# Side-chain substitutions in a minibinder against a GAF domain-containing protein

The target was a GAF domain-containing protein from Isosphaeraceae.

Target sequence: MSHENGRAAGDHVEALRRLLDARAAGLWYVRGDRLELAAFAPAPDMPGDVALRFRDAVRRVGLDRADLGVVKAVAERSAAVSVAGKLPVEVGSGYWLRAFGAERSVAVPLLDPEGRIRAVLSAALPTLGPPDDEQVVDTIRLHGID

Starting binder: SVIAEIAAFVAEYVDIDDFSLEEFEEYAREFLAEDGDLEGLSADERKRVFFKFYIELMRLVLRRRRELRAR

A model of the two together, with the target as the first chain:
């Protein structure tokens, strides 16, 4: 059941945010040709309007939105690292990372036993490292399998 | 390595279904700080060690969950 109760998903995403000391973390489920936001955990000091605008913007995201790291993770079937300084300021992950006060995000696809991508778990981090990108990927993957 | 050995020791005692961040932080503090000489490490080095420990521990916990389910 990929529509498990939102409280459990919310707690899980918040735990990841705290572990990484992230500006934000989120979980999306794959639904047909879209990603559906299951949970989003902004840092306590995130401006409320930024958090609300983000939730609204990414509640349902088409898999054609290549400007978003979570979509890139699905398309590439691998972890996607987005660096704010290397992305356009006006759209997609570049815009949101800057709005969050984040330097990077790491999005990791979560697979079922048959190798199908069922979800994406992502975190936006305030610095480029440490932890380095590989440690972040491993952390998110292990947290998501849990 | 020393970190992997500490993770293996801790993995024998954690509740594999209820692993908390607070529990992780307490174990990391107790096991890494004594001989790991965290006082001699920079803030960046301490963070790398912290996540290395987390990753090693979680790999062991998830492996044990699979082994118990396979019984």
């Amino acid at each position: 059941m990929s529509h498990e109760n939102g409280r459990a998903a919310g707690d899980h995403v918040e735990a990841l945010r705290r572990l990484l000391d992230a500006r934000a973390a989120g979980l999306w489920y794959v639904r047909g040709d879209r990603l559906e936001l299951a949970a989003f955990a902004p840092a306590p000091d995130m401006p409320g309007d930024v958090a609300l605008r983000f939730r609204d913007a990414v509640r349902r995201v088409g898999l054609d939105r290549a400007d978003l790291g979570v979509v890139k993770a699905v398309a590439e079937r691998s972890a996607a690292v987005s660096v704010a300084g290397k992305l356009p300021v006006e759209v997609g992950s570049g815009y949101w990372l800057r709005a969050f006060g984040a330097e990077r995000s790491v999005a990791v696809p979560l697979l079922d036993p048959e190798g199908r991508i069922r979800a994406v778990l992502s975190a936006a981090l305030p610095t480029l490292g440490p932890p380095d990108d590989e440690q972040v990927v491993d952390t998110i993957r292990l947290h998501g399998i849990d | 390595s020393v970190i992997a050995e500490i993770a293996a020791f801790v993995a024998e005692y954690v509740d594999i279904d209820d692993f908390s961040l607070e529990e992780f932080e307490e174990y990391a503090r107790e096991f890494l700080a004594e001989d790991g000489d965290l006082e001699g490490l920079s803030a960046d080095e301490r963070k790398r060690v912290f996540f290395k420990f987390y990753i090693e521990l979680m790999r062991l916990v998830l492996r044990r969950r699979r082994e118990l389910r396979a019984r």

All structures and binding effects described here were predicted by computation, and none was measured.

## The binder's third helix and its neighbors

Round 1 tried I55F+R65K on the starting design. Binder Ile55 lay against target Gln135, Asp138 and Leu142, while binder Arg65 formed a salt bridge with target Asp146. Predicted affinity decreased sharply, and the variant could not be placed reliably. An aromatic ring may have been too bulky at 55, although its effect was not separable from the lysine's.

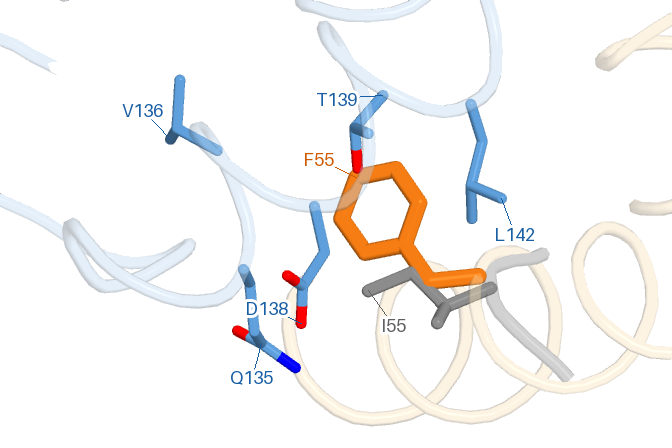
I55F overlaid on the earlier pose, with the old side chain gray, the new one orange, and target residues including Gln135, Asp138 and Leu142 blue. Dashes in these pictures mark polar contacts in a single prediction; the text follows the consensus of the predictions, so the two can differ.

Round 2 combined L21G+D44G+K47D+F50W. Binder Leu21 and Phe50 touched target Leu19; binder Asp44 and Lys47 met target Pro130, with the lysine also reaching Pro131. The predicted effect was strongly negative, leaving no dependable model of the complex. Glycines remove side-chain packing and tend to loosen helices, which may have contributed.

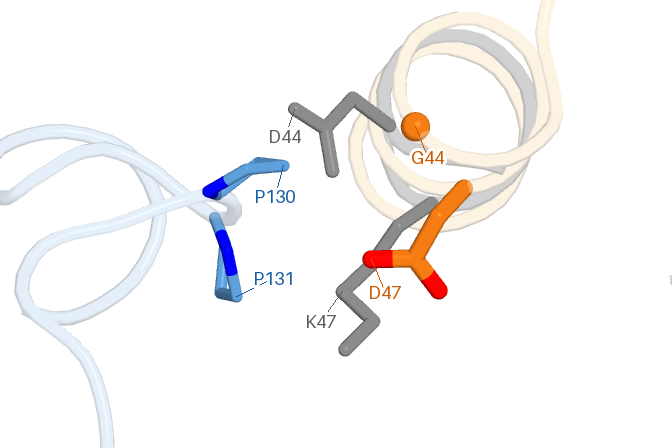
K47D and D44G overlaid on the earlier pose beside target Pro130 and Pro131.

Round 3 introduced K47Q+F51L, changing that lysine along with binder Phe51, which sat among target Leu19, Leu20, Pro131, Gln135 and Thr139. Computed binding went down steeply. Binder Gln47 hydrogen-bonded to the backbone of target Leu19, and Leu51 kept the ring's partners except Thr139. Elsewhere, binder Ile55 lost target Gln135 and binder Leu62 lost target Leu142, suggesting that the helix sat less snugly.

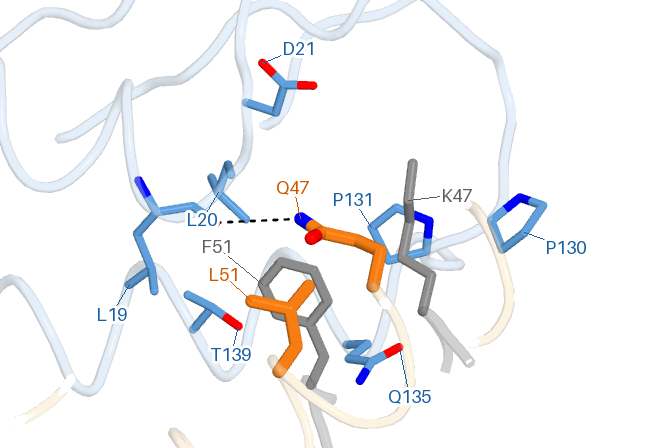
F51L and K47Q with target Leu19, Leu20, Pro130 and Pro131.

In round 4, Y54L+I55H replaced binder Tyr54, which rested on target Leu19 and Thr139, and the neighboring isoleucine beside target Leu142. The pair was computed to be highly unfavorable. No clear binding arrangement emerged, perhaps because leucine offered less surface than tyrosine and polar histidine suited the isoleucine's site poorly.

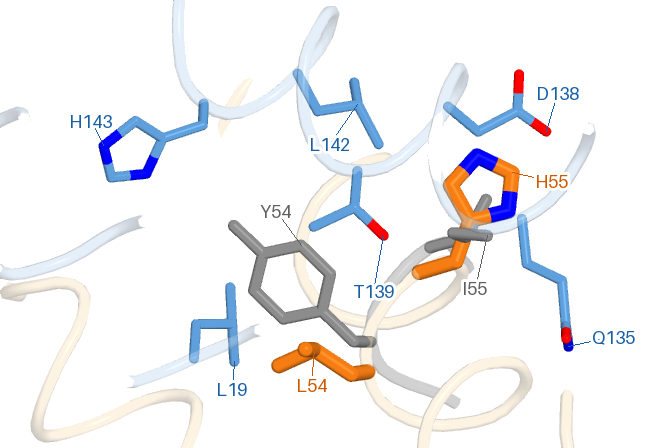
I55H and Y54L with target Leu19, Asp138, Thr139 and Leu142.

Round 5 made F51Y+K52N+M58Q+R65E. Besides the Phe51 ring, this altered binder Lys52, which grazed target Gln135; Met58, which lay against target Leu142 and Asp146; and Arg65, the partner of that aspartate. The variant was predicted to bind much worse, and its position was uncertain. Glutamate at 65 plausibly turned attraction into repulsion, though any of the others could have added to the loss.

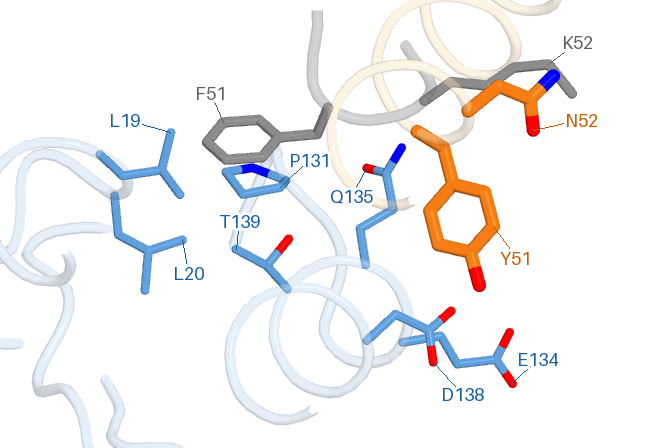
F51Y and K52N overlaid on the earlier pose near target Leu19, Pro131 and Gln135.

Round 6 tested R48V+F51V+I55T+R65K. Binder Arg48 leaned on target Pro130 and shared a backbone hydrogen bond with target Gln135, while the other positions spanned the site from target Leu19 to Asp146. Predicted affinity decreased, though less severely than in earlier rounds.

Binder Val48 still met target Pro130, but Val51 only brushed its surroundings and binder Lys47 left the prolines. Binder Thr55 touched target Thr139 and Leu142, and Lys65 kept the salt bridge. A new salt bridge from binder Glu25 to target Arg18 and a hydrogen bond from binder Tyr54 to target His143 may have partly offset the poorer packing.

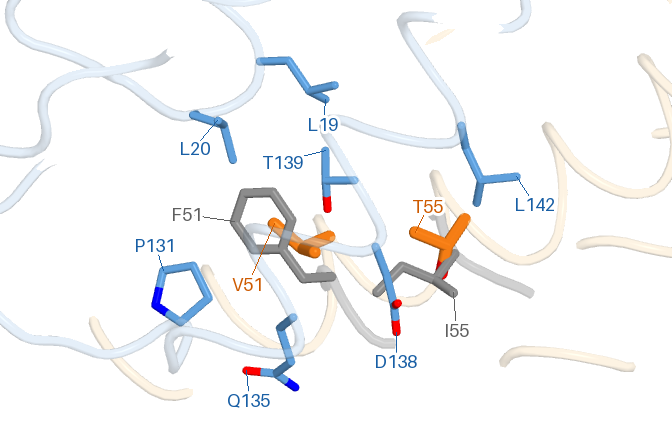
F51V and I55T with target Leu20, Gln135, Thr139 and Leu142.

## The target's aspartates, prolines and leucines

The starting design was still the current lead when round 7 applied R59V+R65H. Binder Arg59 paired with target Asp138 and lay along Leu142, while binder Arg65 paired with target Asp146. Computed binding went far down, with no trustworthy placement. Neither valine nor a mostly neutral histidine would be expected to sustain those salt bridges.

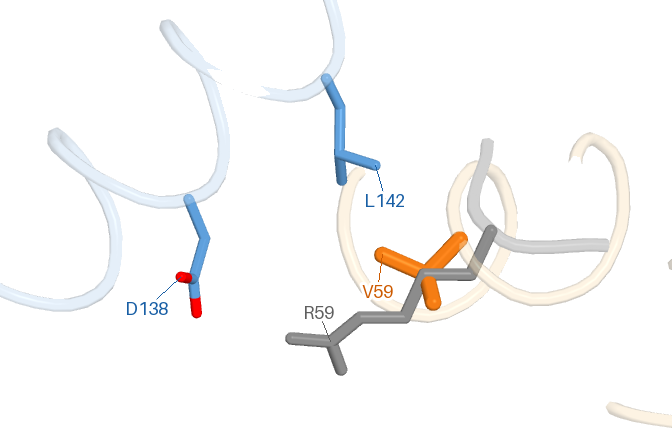
R59V overlaid on the earlier pose beside target Asp138 and Leu142.

Round 8 brought R48M+F51W+R59K+R65N, replacing the binder's central phenylalanine and the arginines facing target Pro130, Asp138 and Asp146. The set was computed to be very unfavorable. The contacts could not be read with confidence, but tryptophan may have crowded its site, and asparagine could offer the aspartate no charge.

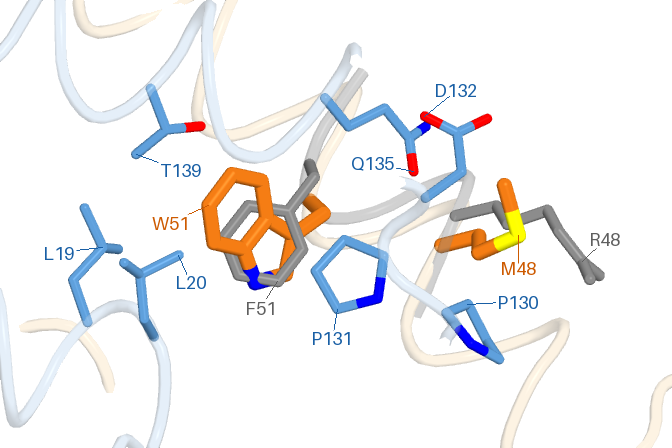
F51W and R48M with target Leu19, Pro130, Pro131 and Gln135.

Round 9 used D44W+K47E+F51H+Y54F. Binder Asp44 and Lys47 bordered the target's proline loop, and both aromatic residues touched target Leu19. Predicted affinity decreased greatly, and the binder found no well-defined position. Glutamate at 47 might have been repelled by nearby backbone carbonyls, and histidine was probably a poor match for the leucines.

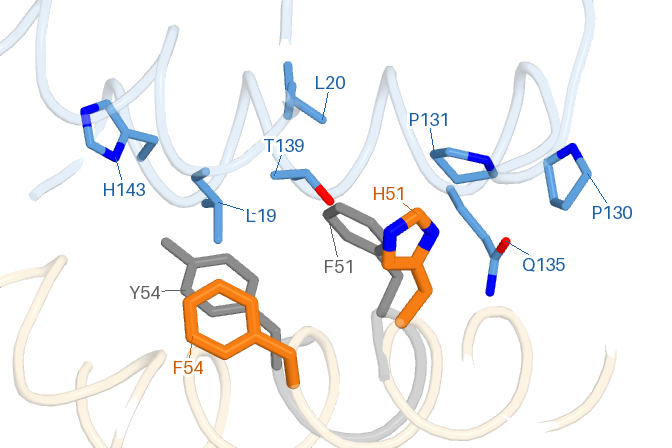
F51H and Y54F overlaid on the earlier pose near target Leu19, Leu20 and Thr139.

In round 10, R48P+F51H changed the binder's arginine at target Pro130 and its ring beside target Pro131. The predicted effect was large and negative, with no reliable complex. Proline lacks the amide hydrogen needed for helical hydrogen bonding, so distortion could have compounded the added polarity at 51.

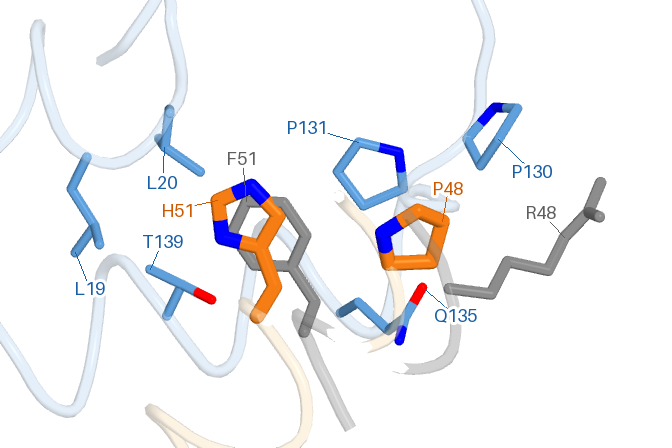
F51H and R48P with target Leu20, Pro130, Pro131 and Gln135.

Round 11 made Y54I+I55W, where the binder's tyrosine had covered target Leu19 and Thr139 and its isoleucine had met the target helix around Asp138. This variant was predicted to bind far worse, and its geometry remained unresolved. Phenylalanine, histidine and tryptophan at 55 had each accompanied a large loss, hinting at limited room, although none was tested alone.

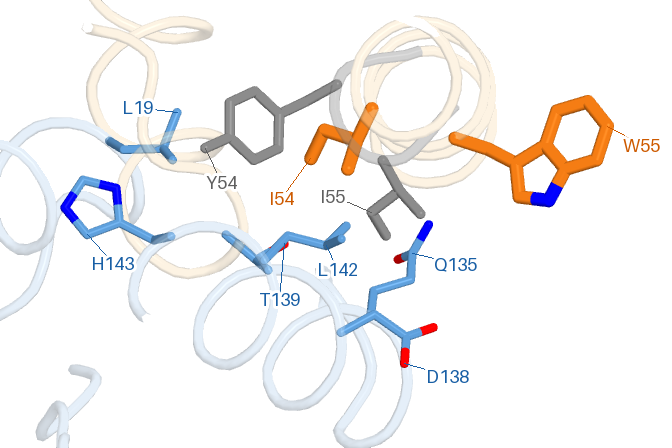
I55W and Y54I overlaid on the earlier pose near target Leu19, Asp138 and Leu142.

## The flanking helices and the edges of the site

Round 12 tried L21Q+F51L+L62R+R65Y. Binder Leu21 and Phe51 shared target Leu19, while binder Leu62 touched target Leu142, Ile145 and Asp146, next to the Arg65 salt bridge. Computed binding went down heavily, and no credible arrangement was found. Weakening the hydrophobic patch while removing that salt bridge was a plausible cause.

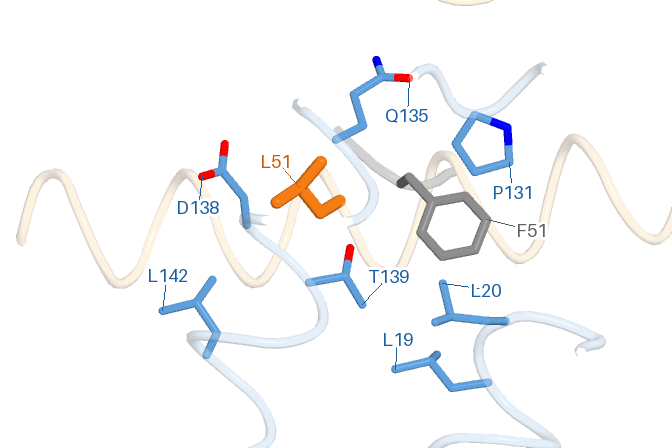
F51L with target Leu19, Leu20, Pro131 and Gln135.

Round 13 tried F9R+Y13L+D35N+K47R. Binder Phe9 and Tyr13 in the first helix and Asp35 in the second had no lasting contact with the target, whereas Lys47 rested against target Pro130 and Pro131. Predicted affinity increased, and this variant became the current lead.

Binder Arg47 kept the proline contacts and added hydrogen bonds to the backbone of target Leu20 and Pro130, although binder Phe51 lost touch with target Gln135. Arginine's broad guanidinium group can donate to separate carbonyls at once, making it the likeliest explanation. The other new residues made no persistent target contacts, but could have helped indirectly.

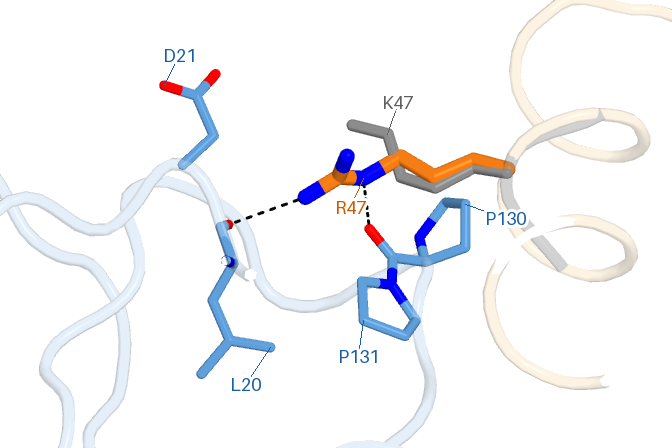
K47R with target Leu20, Asp21, Pro130 and Pro131.

On that new background, round 14 introduced I55H+M58R. Both old residues touched target Leu142, and the methionine also reached target Asp146. The pair was computed to be strongly unfavorable, without a dependable placement. Histidine at 55 had also featured in the round 4 loss, so it may have masked whatever a positive charge did at 58.

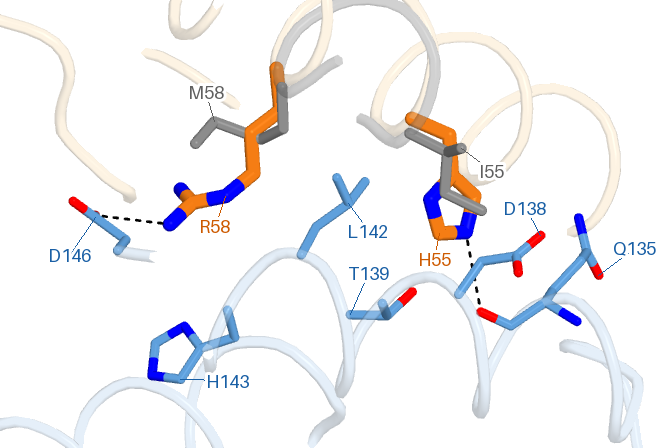
I55H and M58R with target Gln135, Asp138, Leu142 and Asp146.

Round 15 combined E22Y+R47A+Y54L+R59L. In the current lead, binder Glu22 and Arg59 formed salt bridges with target Arg18 and Asp138 respectively, Arg47 held the target backbone, and Tyr54 touched target Leu19. Predicted affinity decreased markedly. The modelled complex was too uncertain to interpret, but removing polar anchors across the site probably contributed.

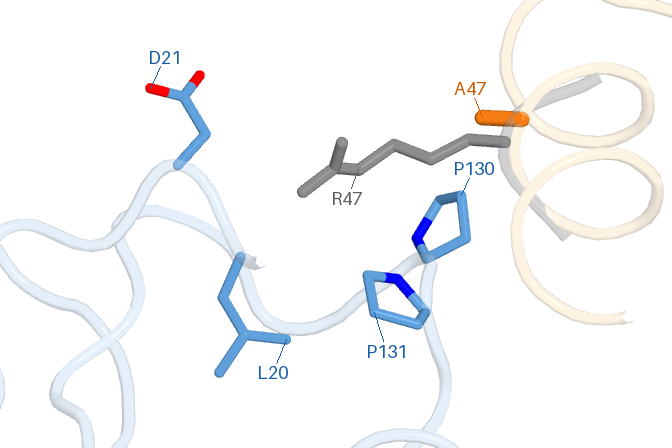
R47A overlaid on the earlier pose near target Leu20, Pro130 and Pro131.

Round 16 made E22A+L62K, replacing the binder's partner for target Arg18 and its leucine against target Leu142, Ile145 and Asp146. Computed binding was essentially unchanged, and the current lead was kept. Binder Ala22 made no stable contact, Lys62 touched target Leu142 and hydrogen-bonded to its backbone, and binder Arg65 lost its salt bridge. Either gains and losses balanced, or these peripheral salt bridges mattered little.

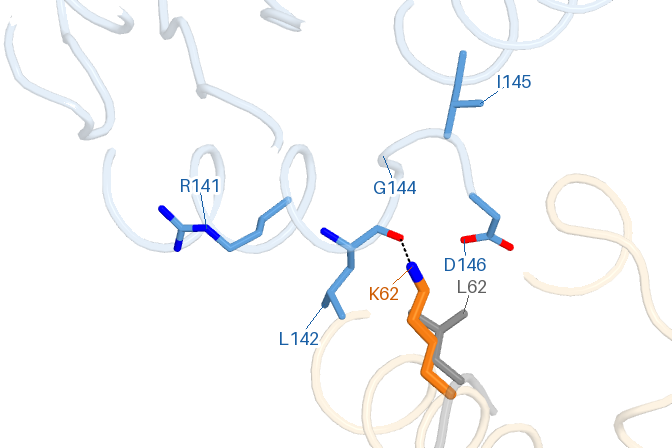
L62K with target Leu142, Ile145 and Asp146.

## Along the third helix's contact face

Round 17 tested F24Y+M58K. Binder Phe24, in the second helix, had no regular target partner, while Met58 lay against target Leu142 and Asp146. The variant was predicted to bind much better and became the current lead.

Binder Lys58 preserved the methionine's contacts and added a salt bridge to target Asp146. Lysine probably suited the site because its hydrocarbon stem could cover the leucine while its charged tip met the aspartate. Binder Tyr24 did not engage the target consistently, though an effect on the fold could not be excluded. The gain came despite lost contacts between binder Glu22, Arg47 and Leu62 and target Arg18, Pro131 and Leu142, respectively.

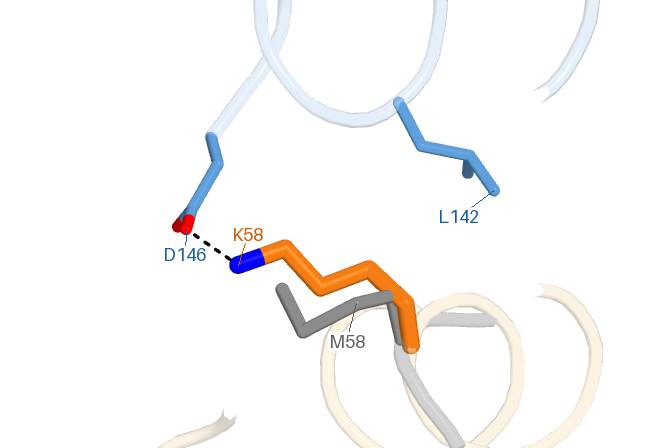
M58K with target Leu142 and Asp146.

Round 18 applied D44W+F51S to that design. Binder Asp44 touched target Pro130, and Phe51 nestled among target Leu19, Leu20, Pro131 and Gln135. The predicted effect was strongly negative, so neither substitution was kept. No reliable structure resulted; serine presumably left the hydrophobic patch uncovered, and tryptophan may have crowded the loop.

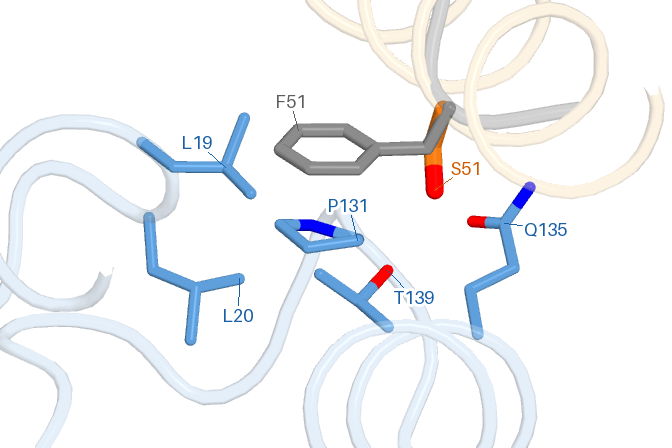
F51S overlaid on the earlier pose near target Leu19, Leu20, Pro131 and Gln135.

## The interface as a whole

The best design was the one from round 17, which carried F9R+Y13L+F24Y+D35N+K47R+M58K. It was predicted to bind far better than the starting design, and its interface was modelled with confidence.

Final binder: SVIAEIAARVAELVDIDDFSLEEYEEYAREFLAENGDLEGLSADERRRVFFKFYIELKRLVLRRRRELRAR

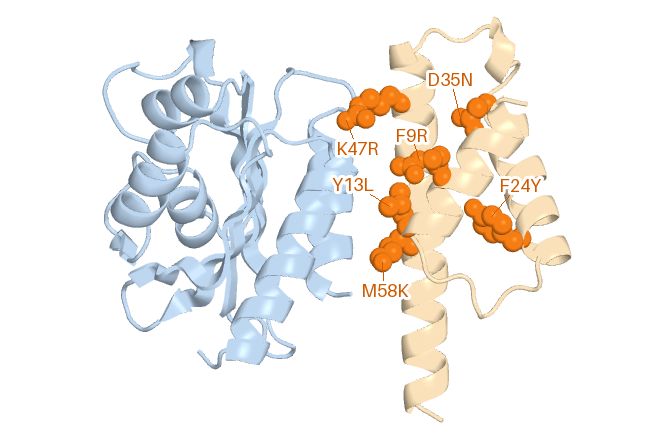
The whole final complex, with the target pale blue, the binder pale orange and the side chains that differ from the start shown as orange spheres.

The predictions favored a binder helix with a hydrophobic center and positive side chains on either side. In the center, Phe51 covered target Leu19, Leu20 and Pro131, Tyr54 adjoined target Leu19, and the compact Ile55 fitted against target Gln135, Asp138 and Leu142. On one side, binder Asp44, Arg47 and Arg48 surrounded target Pro130, with Arg47 donating hydrogen bonds to the target backbone. On the other, binder Lys58 and Arg59 paired with target Asp146 and Asp138 while their stems covered Leu142. Binder positions 22 and 62 appeared more tolerant, and the Arg65 salt bridge was dispensable in at least one variant.

The predictions argued against replacing Phe51 or Tyr54, putting a ring at 55, placing acidic residues at 47 or 65, removing the charge at 59, and introducing glycine or proline into the helices. Because every round changed several residues together, each of these preferences remained an inference from combinations.